# Fitting a nanobody to a DUF4440 domain

The site on this DUF4440 domain-containing protein from Actinomycetes poses a mixed chemical problem. A glycine-rich loop offers little but backbone, while neighbouring helices, strands and loops present hydrocarbon, aromatic and polar side chains. A binder has to cover these unlike surfaces in a single pose.

Target sequence: MTDGDEGSVSDRPEIDTEVEAVVDRFFTAFTDGAEHTEAILTEVLLPEAVIVSAAGGLTVYDVRAFTEPRVALLRSGTLAGFREWRTEGRTGLFGDVAQHWRSYAKAWTQDGVERHGAGTKSLQLVRTSAGWRISAVLWDDERA

Starting nanobody: EVQLVESGGGLVQAGGSLRLSCVASGIPLILLKPAWYRQPPGNERDWVATIGPVSANYADSVKGRFTVSRDNAKNTLYLQMNSLEPEDTATYYCWDATLLIWGQGTLVTVSS

In silico complex, binder last:
Amino acid sequence: MTDGDEGSVSDRPEIDTEVEAVVDRFFTAFTDGAEHTEAILTEVLLPEAVIVSAAGGLTVYDVRAFTEPRVALLRSGTLAGFREWRTEGRTGLFGDVAQHWRSYAKAWTQDGVERHGAGTKSLQLVRTSAGWRISAVLWDDERA
Amino acid sequence: EVQLVESGGGLVQAGGSLRLSCVASGIPLILLKPAWYRQPPGNERDWVATIGPVSANYADSVKGRFTVSRDNAKNTLYLQMNSLEPEDTATYYCWDATLLIWGQGTLVTVSS
């Protein structure tokens, strides 16, 4: 007998944990400098993932175009003491697909001045033979 | 320090053209997500154009008349403005979404 999925909330806590772990790794890829950023992003993103920023106008990236400038930026030291933390979020699961909605805040020192930002990311995930992978990331920042 | 500095504003007749420049200093522009905004007199800042690695995007009001581009060797973002209308009169700003910084702006006045 097969159960129908309801499409909004998983009744399998360990699967929720696996999806949350992939999301957590994505967010931590940018923490504590750039040493592991590229390797982590390559692990958690599908190679064909679509990454879309609405902050400051629509921009579409592939994985390489998203990753390379951000690794270089972190290595440059321009974002001194960069830290990002997650505030509110929720995960929805249905079969082999998931979505994650996550608010965040971020802070760093730039030219001796403390800077702050906040926003929300929408992530789509799929289960593959290699585990859960992010298929899309979209975000917007709070307007200044 | 990282700065964005706009230039190229001025007075131009309706139907004319003008090219704005935004020079980034302190960091290579290729690491940033730069955009053009404008603030008409007495109004809020409105998004104009953004250039990404794949394509550029424009506000409906400027499509077909304005072209955003960049020259990474000169660390400069450009806005080519053609077929200018009096409604294009505004202070034009360069902004970066990654560092959340604004330039100081350059005034464009389009006379009828």

All structures and outcomes here are model predictions, so experiments could show different binding effects. Numbering runs sequentially along each chain, not by an antibody scheme. Mutations are always in the nanobody, and target residues are identified as such. Each candidate is built on, and compared with, the best design so far, called the incumbent.

## 1. Positions 30, 33 and 101

This candidate has valine in place of Ile30, leucine in place of Lys33 and glutamate in place of Ile101. In CDR1, Ile30 grazes target Pro69, while Lys33 hydrogen-bonds to target Ser53 and the backbone of Ala55 and Gly57, and lies against Thr59. Ile101, in CDR3, brushes target Gln110 and Arg115.

The combination is predicted to be strongly damaging and is dropped. No reliable pose emerges. Losing the lysine's hydrogen bonds is a plausible cause, but the mutations cannot be separated.

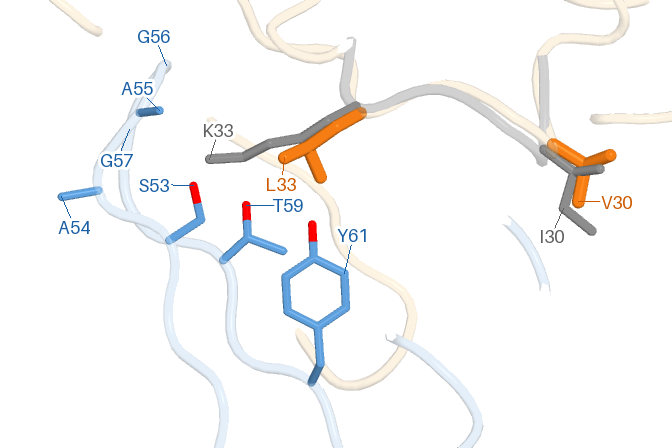
Leucine at 33 and valine at 30 with target Ser53, Ala55, Gly57 and Thr59; old side chains are gray, new ones orange and target residues blue. Dashes in these pictures mark polar contacts in a single prediction; a bond that most other predictions lack is treated as absent in the text.

## 2. Positions 27, 30 and 101

The mutations are methionine in place of Ile27, leucine in place of Ile30 and tyrosine in place of Ile101. Ile27, in CDR1, rests against target Leu73 and Thr78; the other two make only their glancing contacts.

The modelled interface deteriorates sharply, and the starting design stays. The model cannot place this candidate with confidence. All three positions remain largely hydrophobic, so shape may matter, though it is unclear where.

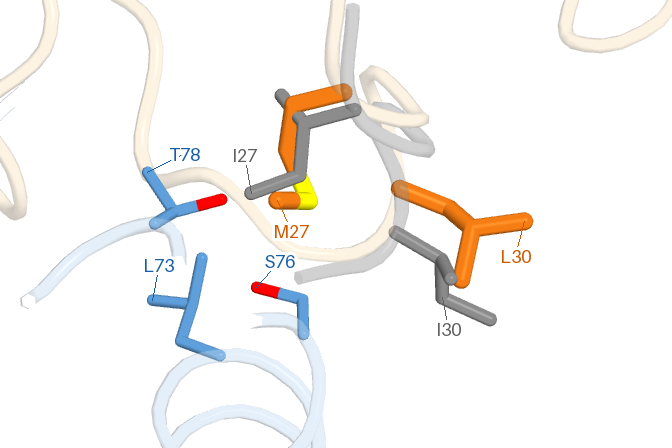
Methionine at 27 and leucine at 30 with target Leu73, Ser76 and Thr78.

## 3. Position 99

The single mutation is serine in place of Leu99, a CDR3 residue nestled against target Leu73, Thr78, Leu79 and Gln110.

It is predicted to be damaging and is not kept. The pose becomes uncertain, probably because a small, polar serine cannot cover the mostly nonpolar patch that leucine occupies.

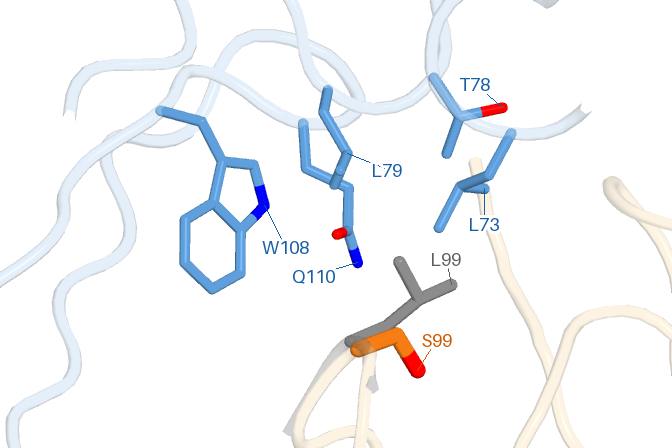
Serine at 99, laid onto the earlier design's pose, with target Leu73, Thr78, Leu79 and Gln110.

## 4. Position 99

Here the mutation is phenylalanine in place of Leu99, facing the same target Leu73, Thr78, Leu79 and Gln110.

The modelled interface deteriorates severely, so leucine stays. No dependable pose is found. Hydrophobicity alone seems insufficient: together with the serine result, this suggests a space suited to leucine's size and branched shape.

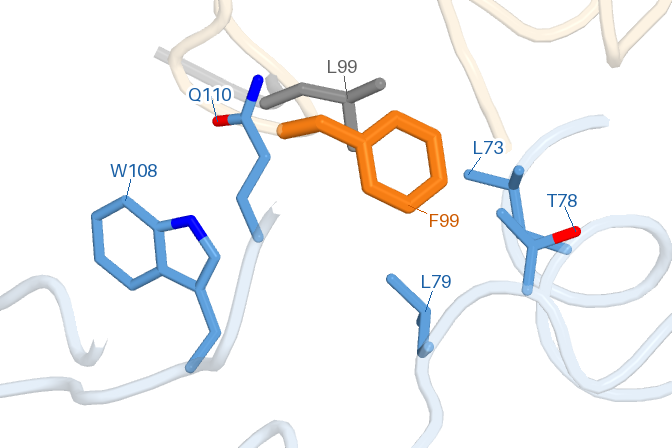
Phenylalanine at 99 with target Leu73, Thr78, Leu79, Trp108 and Gln110.

## 5. Position 97

This candidate carries serine in place of Ala97, which sits in CDR3 in light contact with target Ala55 and Asp141.

The mutation is predicted to be tolerated, with no clear gain, and the incumbent is unchanged. Serine keeps both light contacts and also brushes target Gly56. There appears to be room for a hydroxyl, but it gains no hydrogen bond to the target.

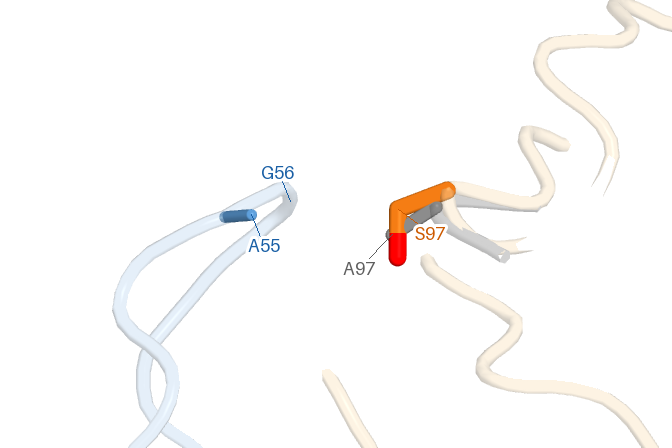
Serine at 97 with target Ala55 and Gly56.

## 6. Positions 35, 50 and 99

The mutations are aspartate in place of Ala35, serine in place of Thr50 and asparagine in place of Leu99. Ala35 grazes target Gly56. Thr50, in CDR2, hydrogen-bonds to that glycine's backbone and lies against target Gly57, while Leu99 covers the patch around target Leu79.

The set is predicted to be highly damaging and is discarded. Its placement is unresolved. A polar residue at 99 is one suspect, and a charge beside the target's glycine loop is another.

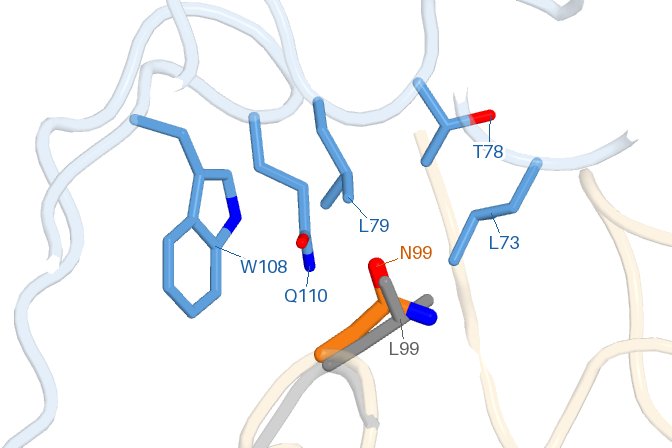
Asparagine at 99, laid onto the earlier design's pose, with target Leu73, Thr78, Leu79 and Gln110.

## 7. Position 98

The mutation is isoleucine in place of Thr98, a CDR3 residue that just reaches target Leu73 and Trp108.

The modelled interface improves, and this candidate becomes the incumbent. Isoleucine retains both light contacts and adds one with target Arg70, while Lys33 loses its hydrogen bond to target Ser53. These shifts explain little, but trading a hydroxyl for hydrocarbon plausibly suits the leucine and tryptophan nearby.

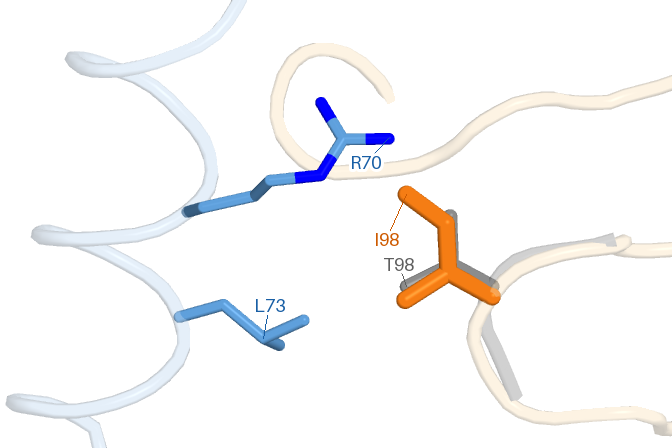
Isoleucine at 98 with target Arg70 and Leu73.

## 8. Positions 30, 31 and 54

This candidate has asparagine in place of Ile30, asparagine in place of Leu31 and phenylalanine in place of Val54. Ile30 skims target Pro69, and Leu31 leans on target Pro69 and Ala72. Val54, in CDR2, has no consistent target contact.

Together they are predicted to be advantageous, and all three are carried forward. Asn30 still skims target Pro69, Asn31 meets Pro69 and Leu73, and Phe54 lies across target Val60, Tyr61 and Asp62. Elsewhere, Lys33 settles against target Ser53 and Ile98 against target Leu73. The surface newly covered by the ring is an attractive explanation, but its effect is not isolated.

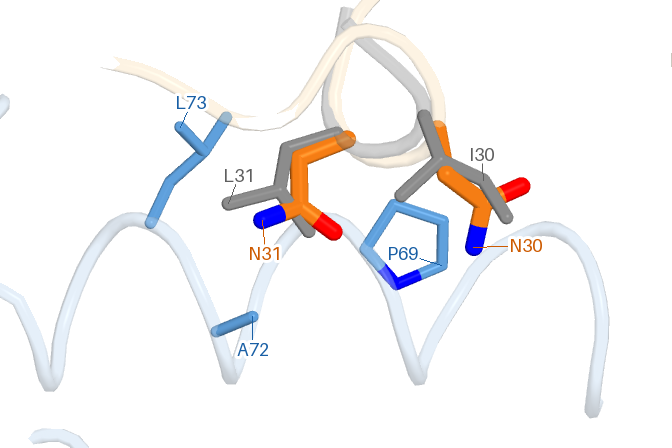
Asparagines at 30 and 31 with target Pro69, Ala72 and Leu73.

## 9. Positions 33, 53 and 98

The mutations are glutamine in place of Lys33, valine in place of Pro53 and phenylalanine in place of Ile98. Lys33 bonds to the target's glycine loop and contacts Ser53 and Thr59. Pro53, in CDR2, rests against target Tyr61 and Ala65, and Ile98 against target Leu73.

The modelled interface deteriorates greatly, and none is kept. Gln33 still contacts target Thr59 and hydrogen-bonds to Tyr61, but the backbone bonds are gone. Val53 retains only target Ala65, while Phe98 meets target Arg70 and Leu73. The new contacts seem a poor exchange for those lost.

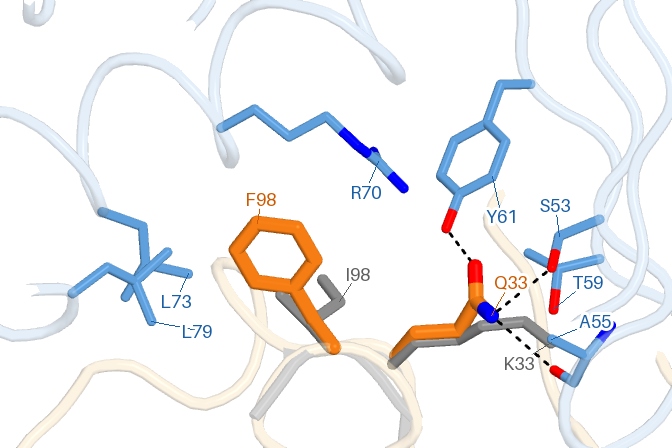
Glutamine at 33 and phenylalanine at 98 with target Ala55, Thr59, Tyr61, Arg70 and Leu73.

## 10. Positions 31, 33 and 99

This candidate tests tyrosine in place of Asn31, methionine in place of Lys33 and tyrosine in place of Leu99. Asn31 contacts target Pro69 and Leu73, Lys33 bonds to the glycine loop, and Leu99 lies against target Thr78, Leu79 and Gln110.

It is predicted to be severely damaging and is set aside. The model settles on no trustworthy pose. Methionine lacks lysine's hydrogen-bond donor, and tyrosine at 99 may fit as poorly as phenylalanine; either could contribute.

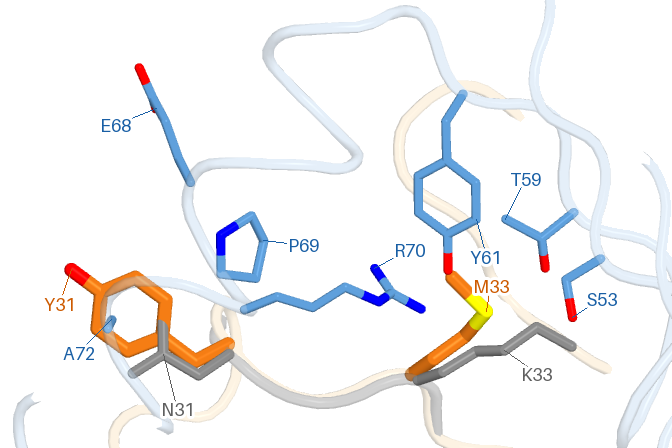
Methionine at 33 and tyrosine at 31, laid onto the earlier design's pose, with target Ser53, Thr59, Pro69 and Ala72.

## 11. Positions 50, 53 and 99

The mutations are isoleucine in place of Thr50, histidine in place of Pro53 and histidine in place of Leu99. Thr50 bonds to the backbone of target Gly56, Pro53 contacts target Tyr61 and Ala65, and Leu99 covers the patch around target Leu79.

The modelled interface deteriorates steeply, leaving the incumbent in place. No convincing pose remains. With a hydroxyl removed and two nonpolar residues exchanged for polar rings, the loss has several possible sources.

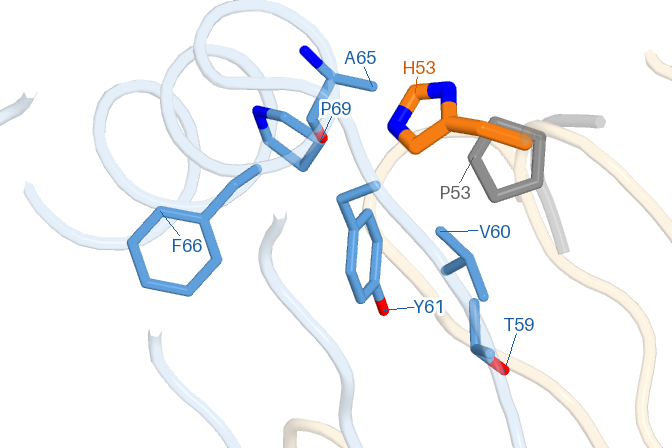
Histidine at 53, laid onto the earlier design's pose, with target Tyr61, Ala65, Phe66 and Pro69.

## 12. Positions 95, 99 and 101

CDR3 receives glutamine in place of Trp95, glutamine in place of Leu99 and glutamate in place of Ile101. Trp95 grazes target Gly56, Leu99 contacts target Thr78, Leu79 and Gln110, and Ile101 brushes target Gln110 and Arg115.

These are predicted to be very damaging and are not retained. The binding geometry is undetermined. Losing Leu99 may be enough, although the other two could add to the harm.

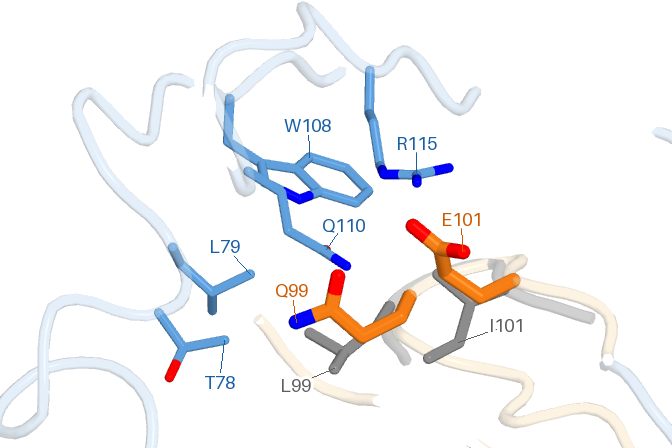
Glutamine at 99 and glutamate at 101, laid onto the earlier design's pose, with target Thr78, Leu79, Gln110 and Arg115.

## 13. Position 31

The mutation is leucine in place of Asn31, which contacts target Pro69 and Leu73. It restores the starting residue.

The change is predicted to be advantageous, giving a new incumbent. Leucine again lies against target Pro69 and Ala72, a nonpolar helix face that likely prefers hydrocarbon to an amide. Candidate 8 therefore probably gained through Phe54, Asn30 or both, despite Asn31.

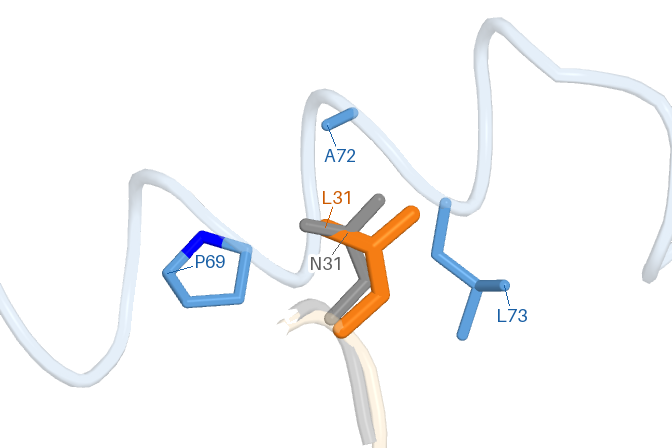
Leucine at 31 with target Pro69, Ala72 and Leu73.

## 14. Positions 54, 97 and 98

This candidate has arginine in place of Phe54, serine in place of Ala97 and leucine in place of Ile98. Phe54 now rests against target Tyr61, Asp62 and Ala65. Ala97 lightly contacts target Ala55, Gly56 and Asp141, and Ile98 skims target Arg70, Leu73 and Trp108.

The modelled interface deteriorates, and the incumbent holds. Arg54 only brushes target Val60 and Asp62, forming no salt bridge. Ser97 matches alanine's contacts, Leu98 leans on target Leu73, and Lys33 swaps its packing against target Ser53 for a hydrogen bond. Since serine at 97 is tolerated alone, the lost ring is a likely cause, though Leu98 may contribute.

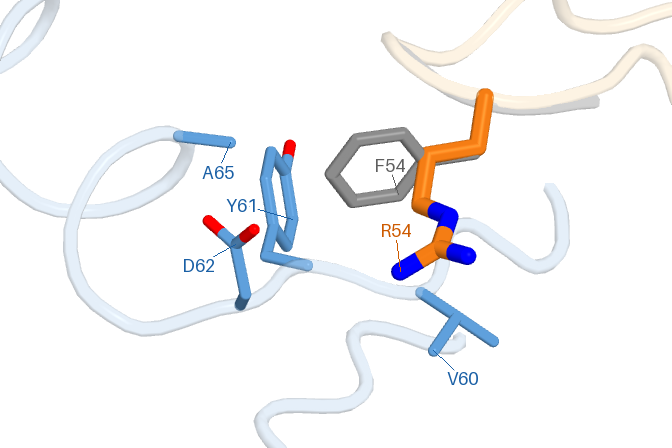
Arginine at 54 with target Val60, Tyr61, Asp62 and Ala65.

## 15. Position 33

The sole mutation is leucine in place of Lys33. In this incumbent, the lysine lies against target Ser53 and Thr59 and hydrogen-bonds to Thr59 and the backbone of Ala55 and Gly57.

It is predicted to be strongly damaging, so lysine stays. Leucine keeps only the packing against target Thr59. Trp47 gains contact with target Gly56 and Phe54 with target Val60, while Thr50 loses target Gly57. This isolates position 33, where the lysine's amino group probably satisfies backbone carbonyls as hydrocarbon cannot.

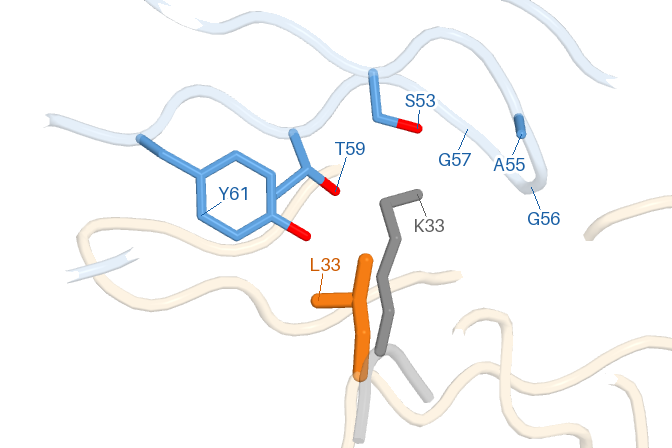
Leucine at 33 with target Ser53, Ala55, Gly57 and Thr59.

## 16. Positions 33, 54 and 101

The mutations are histidine in place of Lys33, lysine in place of Phe54 and glutamate in place of Ile101. Lys33 bonds to the glycine loop and target Thr59, Phe54 covers target Tyr61, Asp62 and Ala65, and Ile101 grazes target Gln110 and Arg115.

The modelled interface deteriorates heavily, and the candidate is dropped. His33 contacts target Thr59 and Tyr61 without hydrogen bonds, and Lys54 merely brushes target Asp62. Trp95 closes on target Gly56, while Thr50 loses target Gly57. Glu101 gains a hydrogen bond to target Gln110 and a salt bridge with Arg115, which apparently cannot offset the losses.

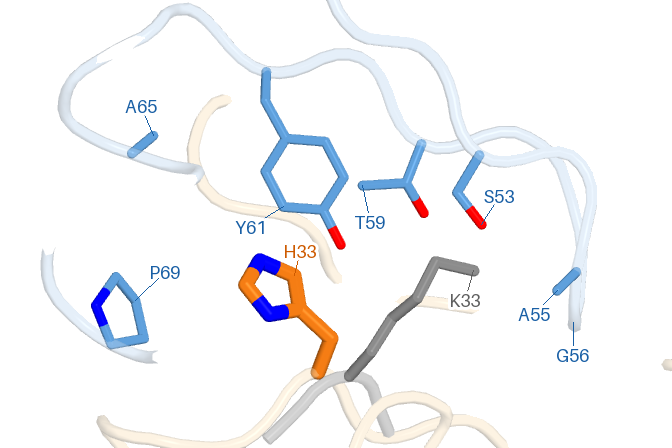
Histidine at 33 with target Ser53, Ala55, Thr59 and Tyr61.

## What this target asks of a binder

The best design is candidate 13, which differs from the start by Asn30, Phe54 and Ile98. Its predicted binding is far better than the start's, with moderate confidence in the modelled interface.

Final nanobody: EVQLVESGGGLVQAGGSLRLSCVASGIPLNLLKPAWYRQPPGNERDWVATIGPFSANYADSVKGRFTVSRDNAKNTLYLQMNSLEPEDTATYYCWDAILLIWGQGTLVTVSS

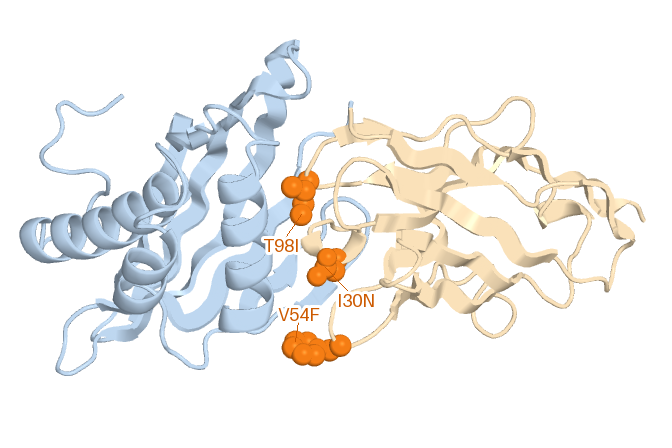
The whole final complex, with the target pale blue, the binder pale orange and side chains that differ from the start as orange spheres.

The predictions favor two anchors. Lys33 supplies a long hydrogen-bond donor to the backbone of target Ala55 and Gly57. Leu99 supplies a medium-sized, branched hydrocarbon against target Thr78, Leu79 and Gln110. Every candidate replacing either fares worse, and single mutations support both.

Around them, the predictions favor nonpolar side chains: leucine at 31 against target Pro69 and Ala72, isoleucine at 98 near target Leu73 and, less certainly, phenylalanine at 54 against target Tyr61. Position 97 accepts alanine or serine, and the role of Asn30 is unresolved.

Other modelled contacts are never tested singly. Thr50 and Asn57 bond to the backbone of target Gly56 and Leu58, respectively. Ile27 covers target Leu73, Pro53 meets target Tyr61, Leu100 meets target Trp108, and the backbone at 99 and 100 bonds to target Arg115.

The predictions argue against removing the amino group at 33, placing polar or aromatic residues at 99, and probably exchanging the ring at 54 for a positive charge. A new salt bridge at the edge is not predicted to rescue a design that gives up these central contacts.